# Design review: a minibinder against a DUF1893 domain-containing protein

The target is a DUF1893 domain-containing protein from Atopobiaceae.

Target sequence: MSPCCSMTSSAADLDLARALLIANKDATCVAVRGEEIHVITESGVKPLLKMVMDGHSLKGFSVADKVVGKAPALLYAVLGPNAVFSPVMSWTGRAVLLAAGIATSYDQLVPHIQNRAKTGQCPMDASVQGVFDPYEAVGVLESRAAQMDISL

Starting binder sequence: NDDDPEDAALVERLLALFARAVEKLGSPRAAGRLFDDIEPDTAGGAAVDYLFIIPVFRKRGGDVDAVARAAARVIKEVSPDDRERILSALESVD

Predicted structure:
Amino acid sequence: MSPCCSMTSSAADLDLARALLIANKDATCVAVRGEEIHVITESGVKPLLKMVMDGHSLKGFSVADKVVGKAPALLYAVLGPNAVFSPVMSWTGRAVLLAAGIATSYDQLVPHIQNRAKTGQCPMDASVQGVFDPYEAVGVLESRAAQMDISL
Amino acid sequence: NDDDPEDAALVERLLALFARAVEKLGSPRAAGRLFDDIEPDTAGGAAVDYLFIIPVFRKRGGDVDAVARAAARVIKEVSPDDRERILSALESVD
């Protein structure tokens, strides 16, 4: 067992996750726990939702994610990482992460995450408007994701 | 300024009023209708979100003190009109 304190290890993991997120243009999310490194390249909340549905956990991980609004934050509340950093984070996303006991950091704090056309808010964040229980949010996001996949 | 006691007191007052509204109206979802006039993508909308987040996560053993401190900082960004709308809506519940 390493004599190093867990806070030092978690800070190093977060630094690596942030560096890897910046270095790989295709990465949308990087999770690090010591030598365990997971790189996600799919956009949106679907990869996080899949982790939840598969019964996976992020316990002990430090996460860097390109964009964190309310929906991803609610999924992180279920997945339970030690820390989440995002270059762009919404006010409510931050509140959810803090409430879940997740160490939270960001470059920019914004009122909401915009859709790609910049005509309104992110559709997945909109789908959980009025939803605050993380487990209720899983069900809502699963239903919304299924609706979108039906059209494919 | 970040630890302004007046802002912290306002957050505590809003939380107490919201808890009463939830009890009277039967659920957080029912109480949420009180805020139909608040745009969700504003500081006012974020303040309303904090009202819901704290009691939900308190039941789950969450770090509600961290959220309350964050809410106090965000409350400074809420327009006087939205502050009045939130308070008035909550105070209208018996």
């Amino acid at each position: 067992m390493s004599p190093c304190c867990s806070m030092t290890s978690s800070a190093a993991d977060l630094d690596l996750a942030r560096a890897l997120l910046i270095a790989n243009k295709d990465a949308t999310c990087v999770a690090v726990r010591g030598e365990e490194i997971h790189v996600i390249t799919e956009s949106g909340v679907k990869p996080l939702l899949k982790m939840v549905m598969d019964g996976h956990s992020l316990k002990g991980f430090s996460v860097a994610d390109k964009v964190v609004g309310k929906a991803p934050a609610l999924l992180y509340a279920v997945l339970g990482p030690n820390a989440v950093f995002s270059p762009v984070m919404s006010w409510t996303g931050r509140a959810v992460l803090l409430a879940a006991g997740i160490a939270t950091s960001y470059d920019q704090l914004v009122p909401h995450i915009q859709n790609r056309a910049k005509t309104g808010q992110c559709p997945m964040d909109a789908s959980v408007q009025g939803v605050f229980d993380p487990y209720e949010a899983v069900g809502v996001l699963e239903s919304r994701a299924a609706q979108m996949d039906i059209s494919l | 300024n970040d630890d302004d006691p007046e802002d912290a007191a306002l957050v505590e007052r809003l939380l107490a009023l919201f808890a009463r509204a939830v009890e009277k109206l039967g659920s957080p979802r029912a109480a949420g209708r009180l805020f139909d006039d608040i745009e969700p993508d504003t500081a006012g909308g974020a303040a309303v979100d904090y009202l819901f987040i704290i009691p939900v996560f308190r039941k789950r053993g969450g770090d509600v003190d961290a959220v309350a401190r964050a809410a106090a900082r965000v409350i400074k960004e809420v327009s006087p009109d939205d502050r009045e709308r939130i308070l008035s809506a909550l105070e209208s519940v018996d």

All structures and outcomes here come from computation, not from experiment.

## Design 1: D41A, R60Y, V67L, A70Q

Carrying D41A, R60Y, V67L and A70Q, the design is probably a far weaker binder than the starting sequence, which serves as the template until something beats it. The binder's R60 lies against the target's P134 and Y135, whereas tyrosine only grazes the neighbouring D133. The other changes add contacts with the target: A41 reaches Q121, L67 reaches A95, and Q70 hydrogen-bonds to R94. Losing the arginine may outweigh these gains, but the changes cannot be separated.

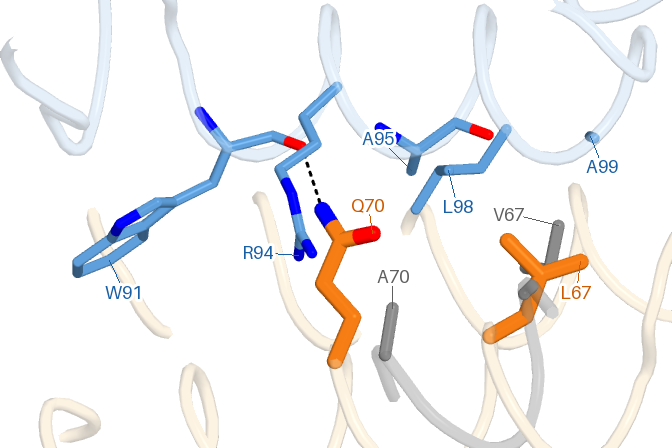
V67L and A70Q, with old side chains gray, new ones orange, and target residues including R94, A95, L98 and A99 blue. Each close-up shows one of several predicted models, with close polar atoms joined by dashes; the text goes by what most predictions agree on, which may be fewer bonds.

## Design 2: D41E

The D41E variant is predicted to bind the target about as well as the template. In this binder loop, aspartate rests against the target's H112. The longer glutamate also reaches the target's Q121 and forms backbone-mediated hydrogen bonds with both residues. These additions bring no clear benefit, and the template stays.

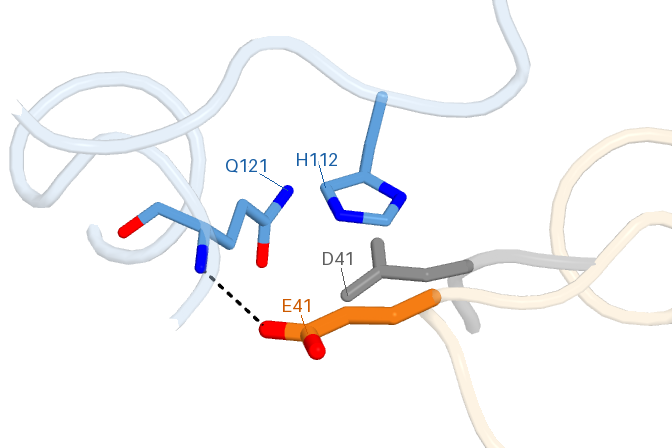
D41E beside the target's H112 and Q121.

## Design 3: F52G

Predicted engagement of the target by the F52G variant intensifies greatly. F52, in the binder's helix 3, lies against the target's F132, which glycine hardly reaches. With the ring gone, the binder's D49 leaves F132 and forms a salt bridge with the target's K70, while binder P40 meets target Q121. The salt bridge from binder R29 to target E136 is lost.

The bulky ring plausibly keeps its neighbours from settling into better positions, even though it makes a contact of its own. This design becomes the template.

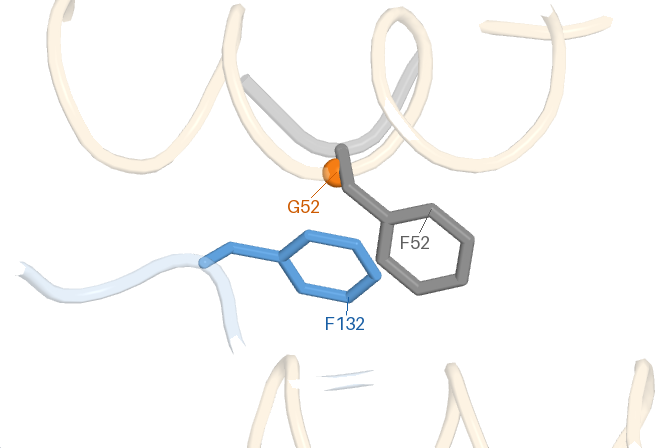
F52G next to the target's F132.

## Design 4: F57Y

With F57Y, binding is probably far weaker than the template's. Either ring at this helix 3 position sits among the target's A77, A99, A100 and P134. The binder's R60 gains a hydrogen bond to the A77 backbone, and its V67 loses the target's A95. These small shifts explain little, but burying a hydroxyl in such a nonpolar site may be costly. F57 stays.

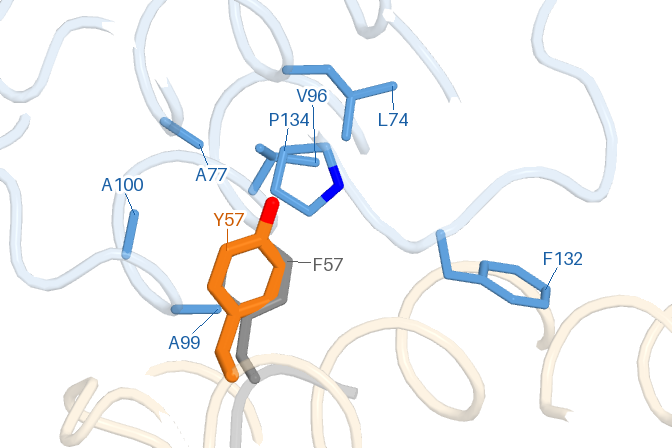
F57Y among target residues including A77, A99, A100 and P134.

## Design 5: F57V

The F57V variant is expected to bind the target far worse than the template. Of the ring's target partners, valine keeps only A99. Nearby, the binder's I53 and V56 lose the target's V96 and D133, respectively. Binder P28 reaches target F132 and the R29 salt bridge returns, without making up the difference. Hydrophobicity alone seems insufficient here, since the side chain must also fill the site.

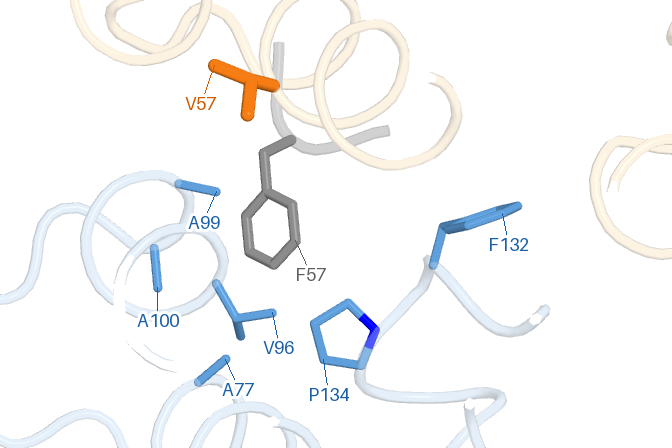
F57V with the target's A77, V96, A99, A100, F132 and P134.

## Design 6: D41N, D49F, R60H, V67I

With D41N, D49F, R60H and V67I, modelled engagement wanes sharply against the template. Helix 3 gives up the salt bridges from D49 to the target's K70 and from R60 to the target's D133. The new F49 spreads onto the target's A95, V96 and F132, but H60 finds no lasting partner. Binder N41 hydrogen-bonds to target Q121, and I67 keeps valine's contacts. The lost charge pairs are a likely cause, though neither is tested alone.

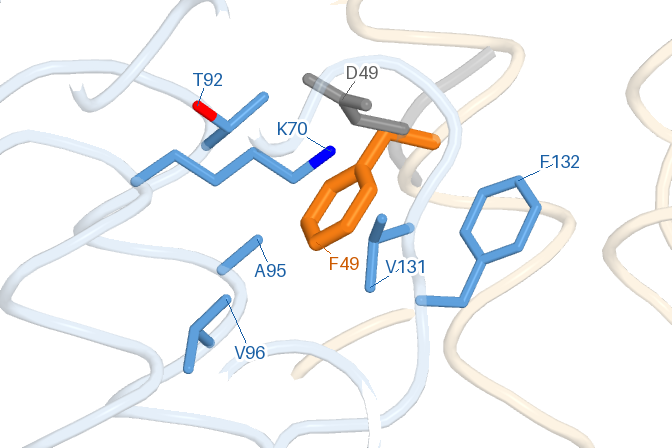
D49F amid target residues including K70, T92, V96 and F132.

## Design 7: A43L

Carrying A43L, the design is probably a weaker binder than the template. Both side chains, early in helix 3, touch the target's W91, but with leucine the binder's A46 loses that contact. The larger residue may hold the helix away from the flat indole ring, so alanine remains.

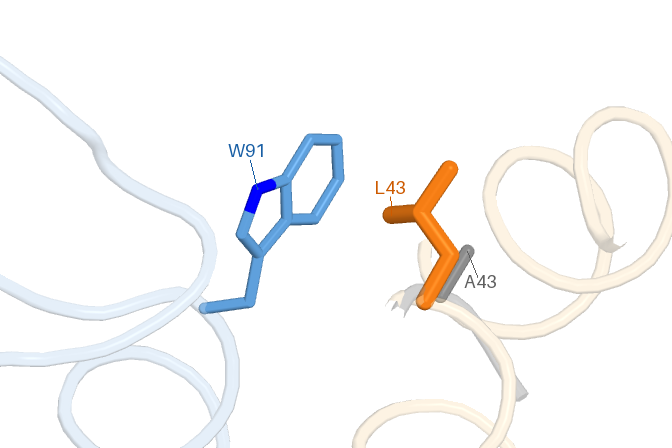
A43L beside the target's W91.

## Design 8: G32F, D41E, T42S, G62N

The variant with G32F, D41E, T42S and G62N is predicted to bind the target better than the template. In helix 2, G32 only skims the target's F132, whereas phenylalanine covers Q129, G130 and F132. In the loop after helix 3, N62 turns a glancing contact with the target's A99 into close packing and a hydrogen bond to its backbone. Binder E41 again bonds to target H112 and Q121, while position 42 has no stable partner before or after.

Elsewhere, the binder's P28 meets F132, its R29 pairs with the target's E136, and its P40 trades packing for a backbone hydrogen bond to Q129. Since D41E alone is neutral, F32 and N62 are the likelier contributors, although neither is isolated here. All four changes pass into the new template.

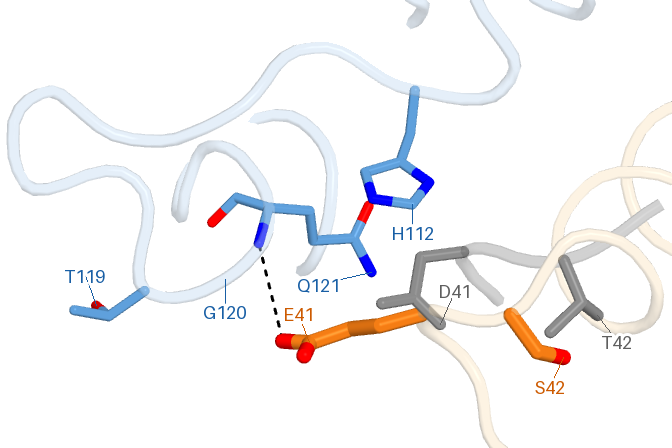
D41E and T42S near the target's H112, T119, G120 and Q121.

## Design 9: F32L, A46S, A47T, V67A

Computed engagement falls far below the template's with F32L, A46S, A47T and V67A. The variant cannot be placed reliably on the target, so its contacts are unknown. In the template, F32 covers the target's Q129 loop, A46 and A47 face its W91, and V67 meets its A95, L98 and A99. Shrinking these side chains or making them polar may loosen several patches at once.

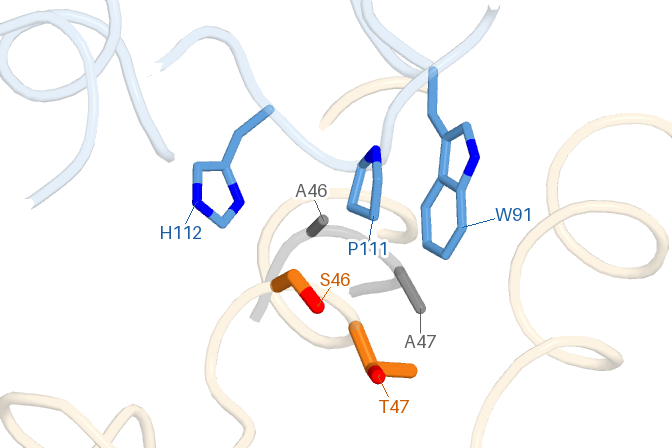
A46S and A47T laid onto the template's pose, near the target's W91, P111 and H112.

## Design 10: R29H, A43F, I53H, R60F

Carrying R29H, A43F, I53H and R60F, the binder is probably far weaker than the template, and it shifts on the target. Replacing the arginines removes the salt bridges to the target's E136 and D133. In the middle of helix 3, H53 hydrogen-bonds to the target's K70 but loses isoleucine's hold on T92 and A95. Binder F43 still touches target W91. Lost charge pairing and a polar ring in a largely nonpolar patch could both contribute.

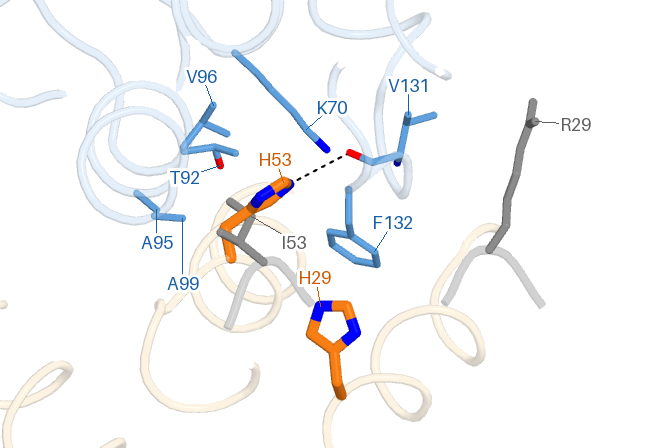
I53H and R29H, with target residues including K70, T92, V96 and F132.

## Design 11: F32G, E41D, A46Q, F57W

The variant with F32G, E41D, A46Q and F57W is expected to bind far worse than the template. The two reversions give up packing on the target's Q129 loop and hydrogen bonds to its H112 and Q121. Binder Q46 bonds to target T92 but leaves P111, and the binder's P40, G45 and D49 all lose Q129. W57 keeps phenylalanine's partners and adds the target's A77, so this design cannot show whether tryptophan itself is harmful.

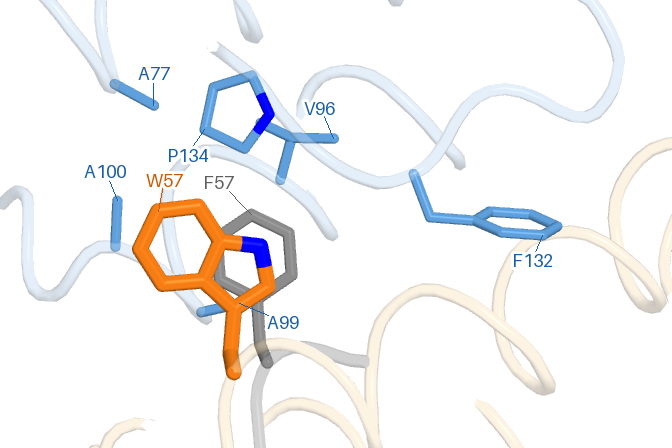
F57W among target residues including A77, A99, A100 and P134.

## Design 12: A70Q

Predicted engagement by the A70Q variant wanes relative to the template. Alanine in helix 4 scarcely reaches the target's R94, while glutamine lies against it and forms a hydrogen bond. However, the binder's P40 and G45 lose their backbone bonds to the target's Q129, and binder A46 leaves target P111. Despite some new contacts elsewhere, the local gain may come at the expense of the overall fit.

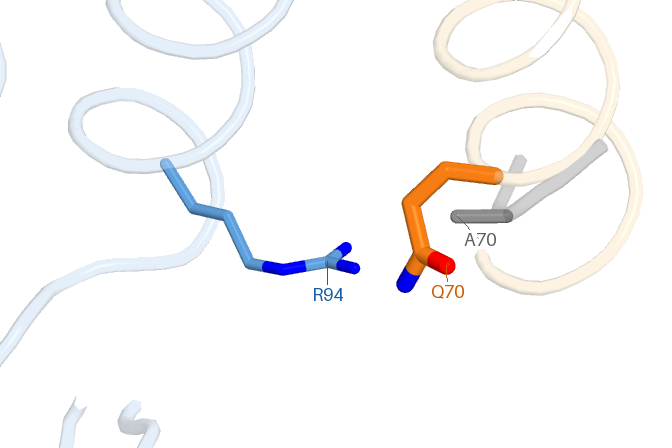
A70Q facing the target's R94.

## Design 13: N62L

With N62L, the design is probably a far weaker binder than the template. Leucine is close to asparagine in size but has no amide to hydrogen-bond with the backbone of the target's A99, and it only brushes A99 and A100. The binder's backbone bonds to target Q129 also disappear. This suggests that the polar anchor helps to seat the whole binder.

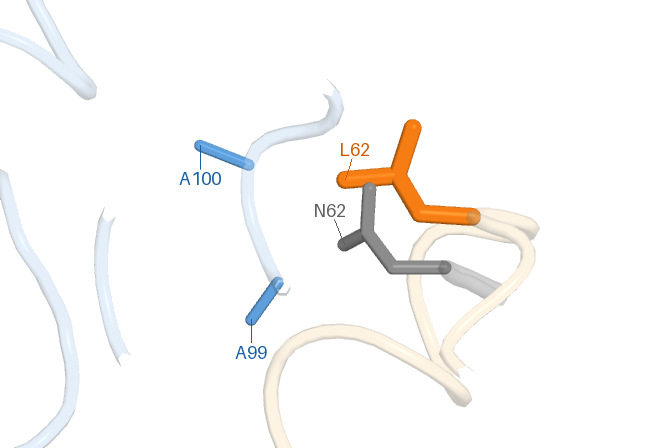
N62L beside the target's A99 and A100.

## Design 14: P28M, F32Q, A47L, I53T

The variant with P28M, F32Q, A47L and I53T is modelled to bind far worse than the template. The binder's I53 spans the target's T92, A95, V96 and F132, but the smaller, polar threonine keeps only V96. Binder Q32 loses target Q129 and G130, M28 retains proline's contact with F132, and L47 finds no consistent partner. Thinner nonpolar packing at 32 and 53 is the likeliest explanation.

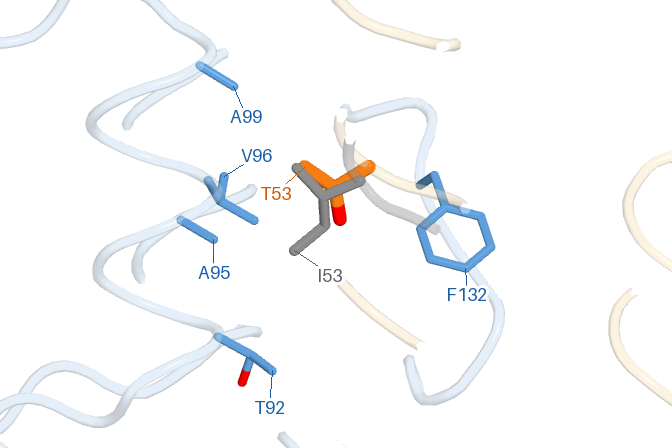
I53T with target residues including T92, A95, V96 and F132.

## Design 15: Y50N, G52V, V56L, V74W

With Y50N, G52V, V56L and V74W, predicted engagement drops steeply from the template's level. No trustworthy arrangement of the complex emerges, so only the old contacts offer clues. The template's Y50 lies on the target's W91 and A95, its V74 on W91, and its V56 on the target's F132. Removing the tyrosine ring may cost packing, while added bulk at 52, 56 and 74 may crowd the target's aromatic residues.

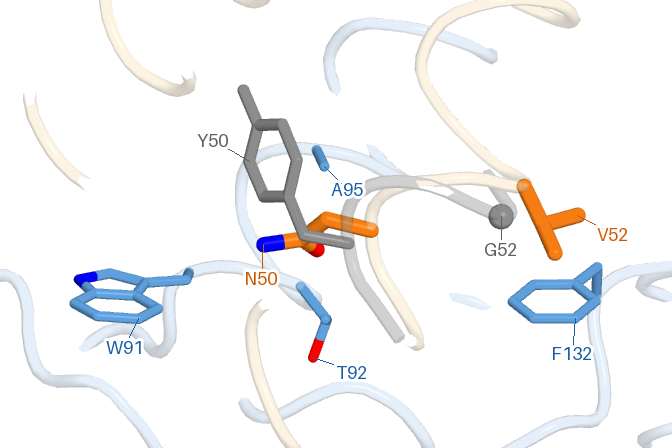
Y50N and G52V laid onto the template's pose, near the target's W91, T92, A95 and F132.

## What this target wants from a binder

The best is design 8, which carries G32F, D41E, T42S, F52G and G62N. It is predicted to bind far better than the starting binder, with a confidently modelled interface.

Final sequence: NDDDPEDAALVERLLALFARAVEKLGSPRAAFRLFDDIEPESAGGAAVDYLGIIPVFRKRGNDVDAVARAAARVIKEVSPDDRERILSALESVD

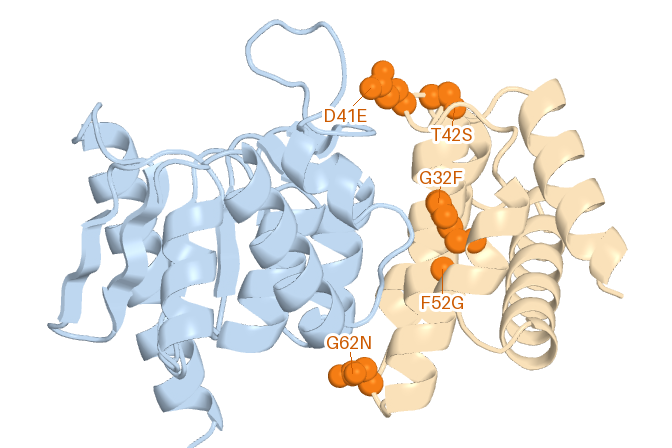
The final complex, with the target pale blue, the binder pale orange, and side chains that differ from the start as orange spheres.

The predictions favor a binder whose helix 3 lies closely along the target's surface from W91 to A100 and beside its F132. Single changes give the firmest guidance: glycine over phenylalanine at binder position 52, phenylalanine over tyrosine or valine at 57, alanine over leucine at 43 and over glutamine at 70, and asparagine over leucine at 62.

Grouped changes suggest, less firmly, keeping the binder's aromatic F32 and Y50, aliphatic I53 and V67, and small A46. They also support charged residues around this core, with the binder's D49, R60 and R29 opposite the target's K70, D133 and E136, although design 3 improves while losing the last pair.

The predictions disfavor polar groups in the nonpolar core, extra bulk at 43 or 52, and changes that cost the backbone bonds to the target's Q129. A new local contact appears worthwhile only when the rest of the interface stays well seated.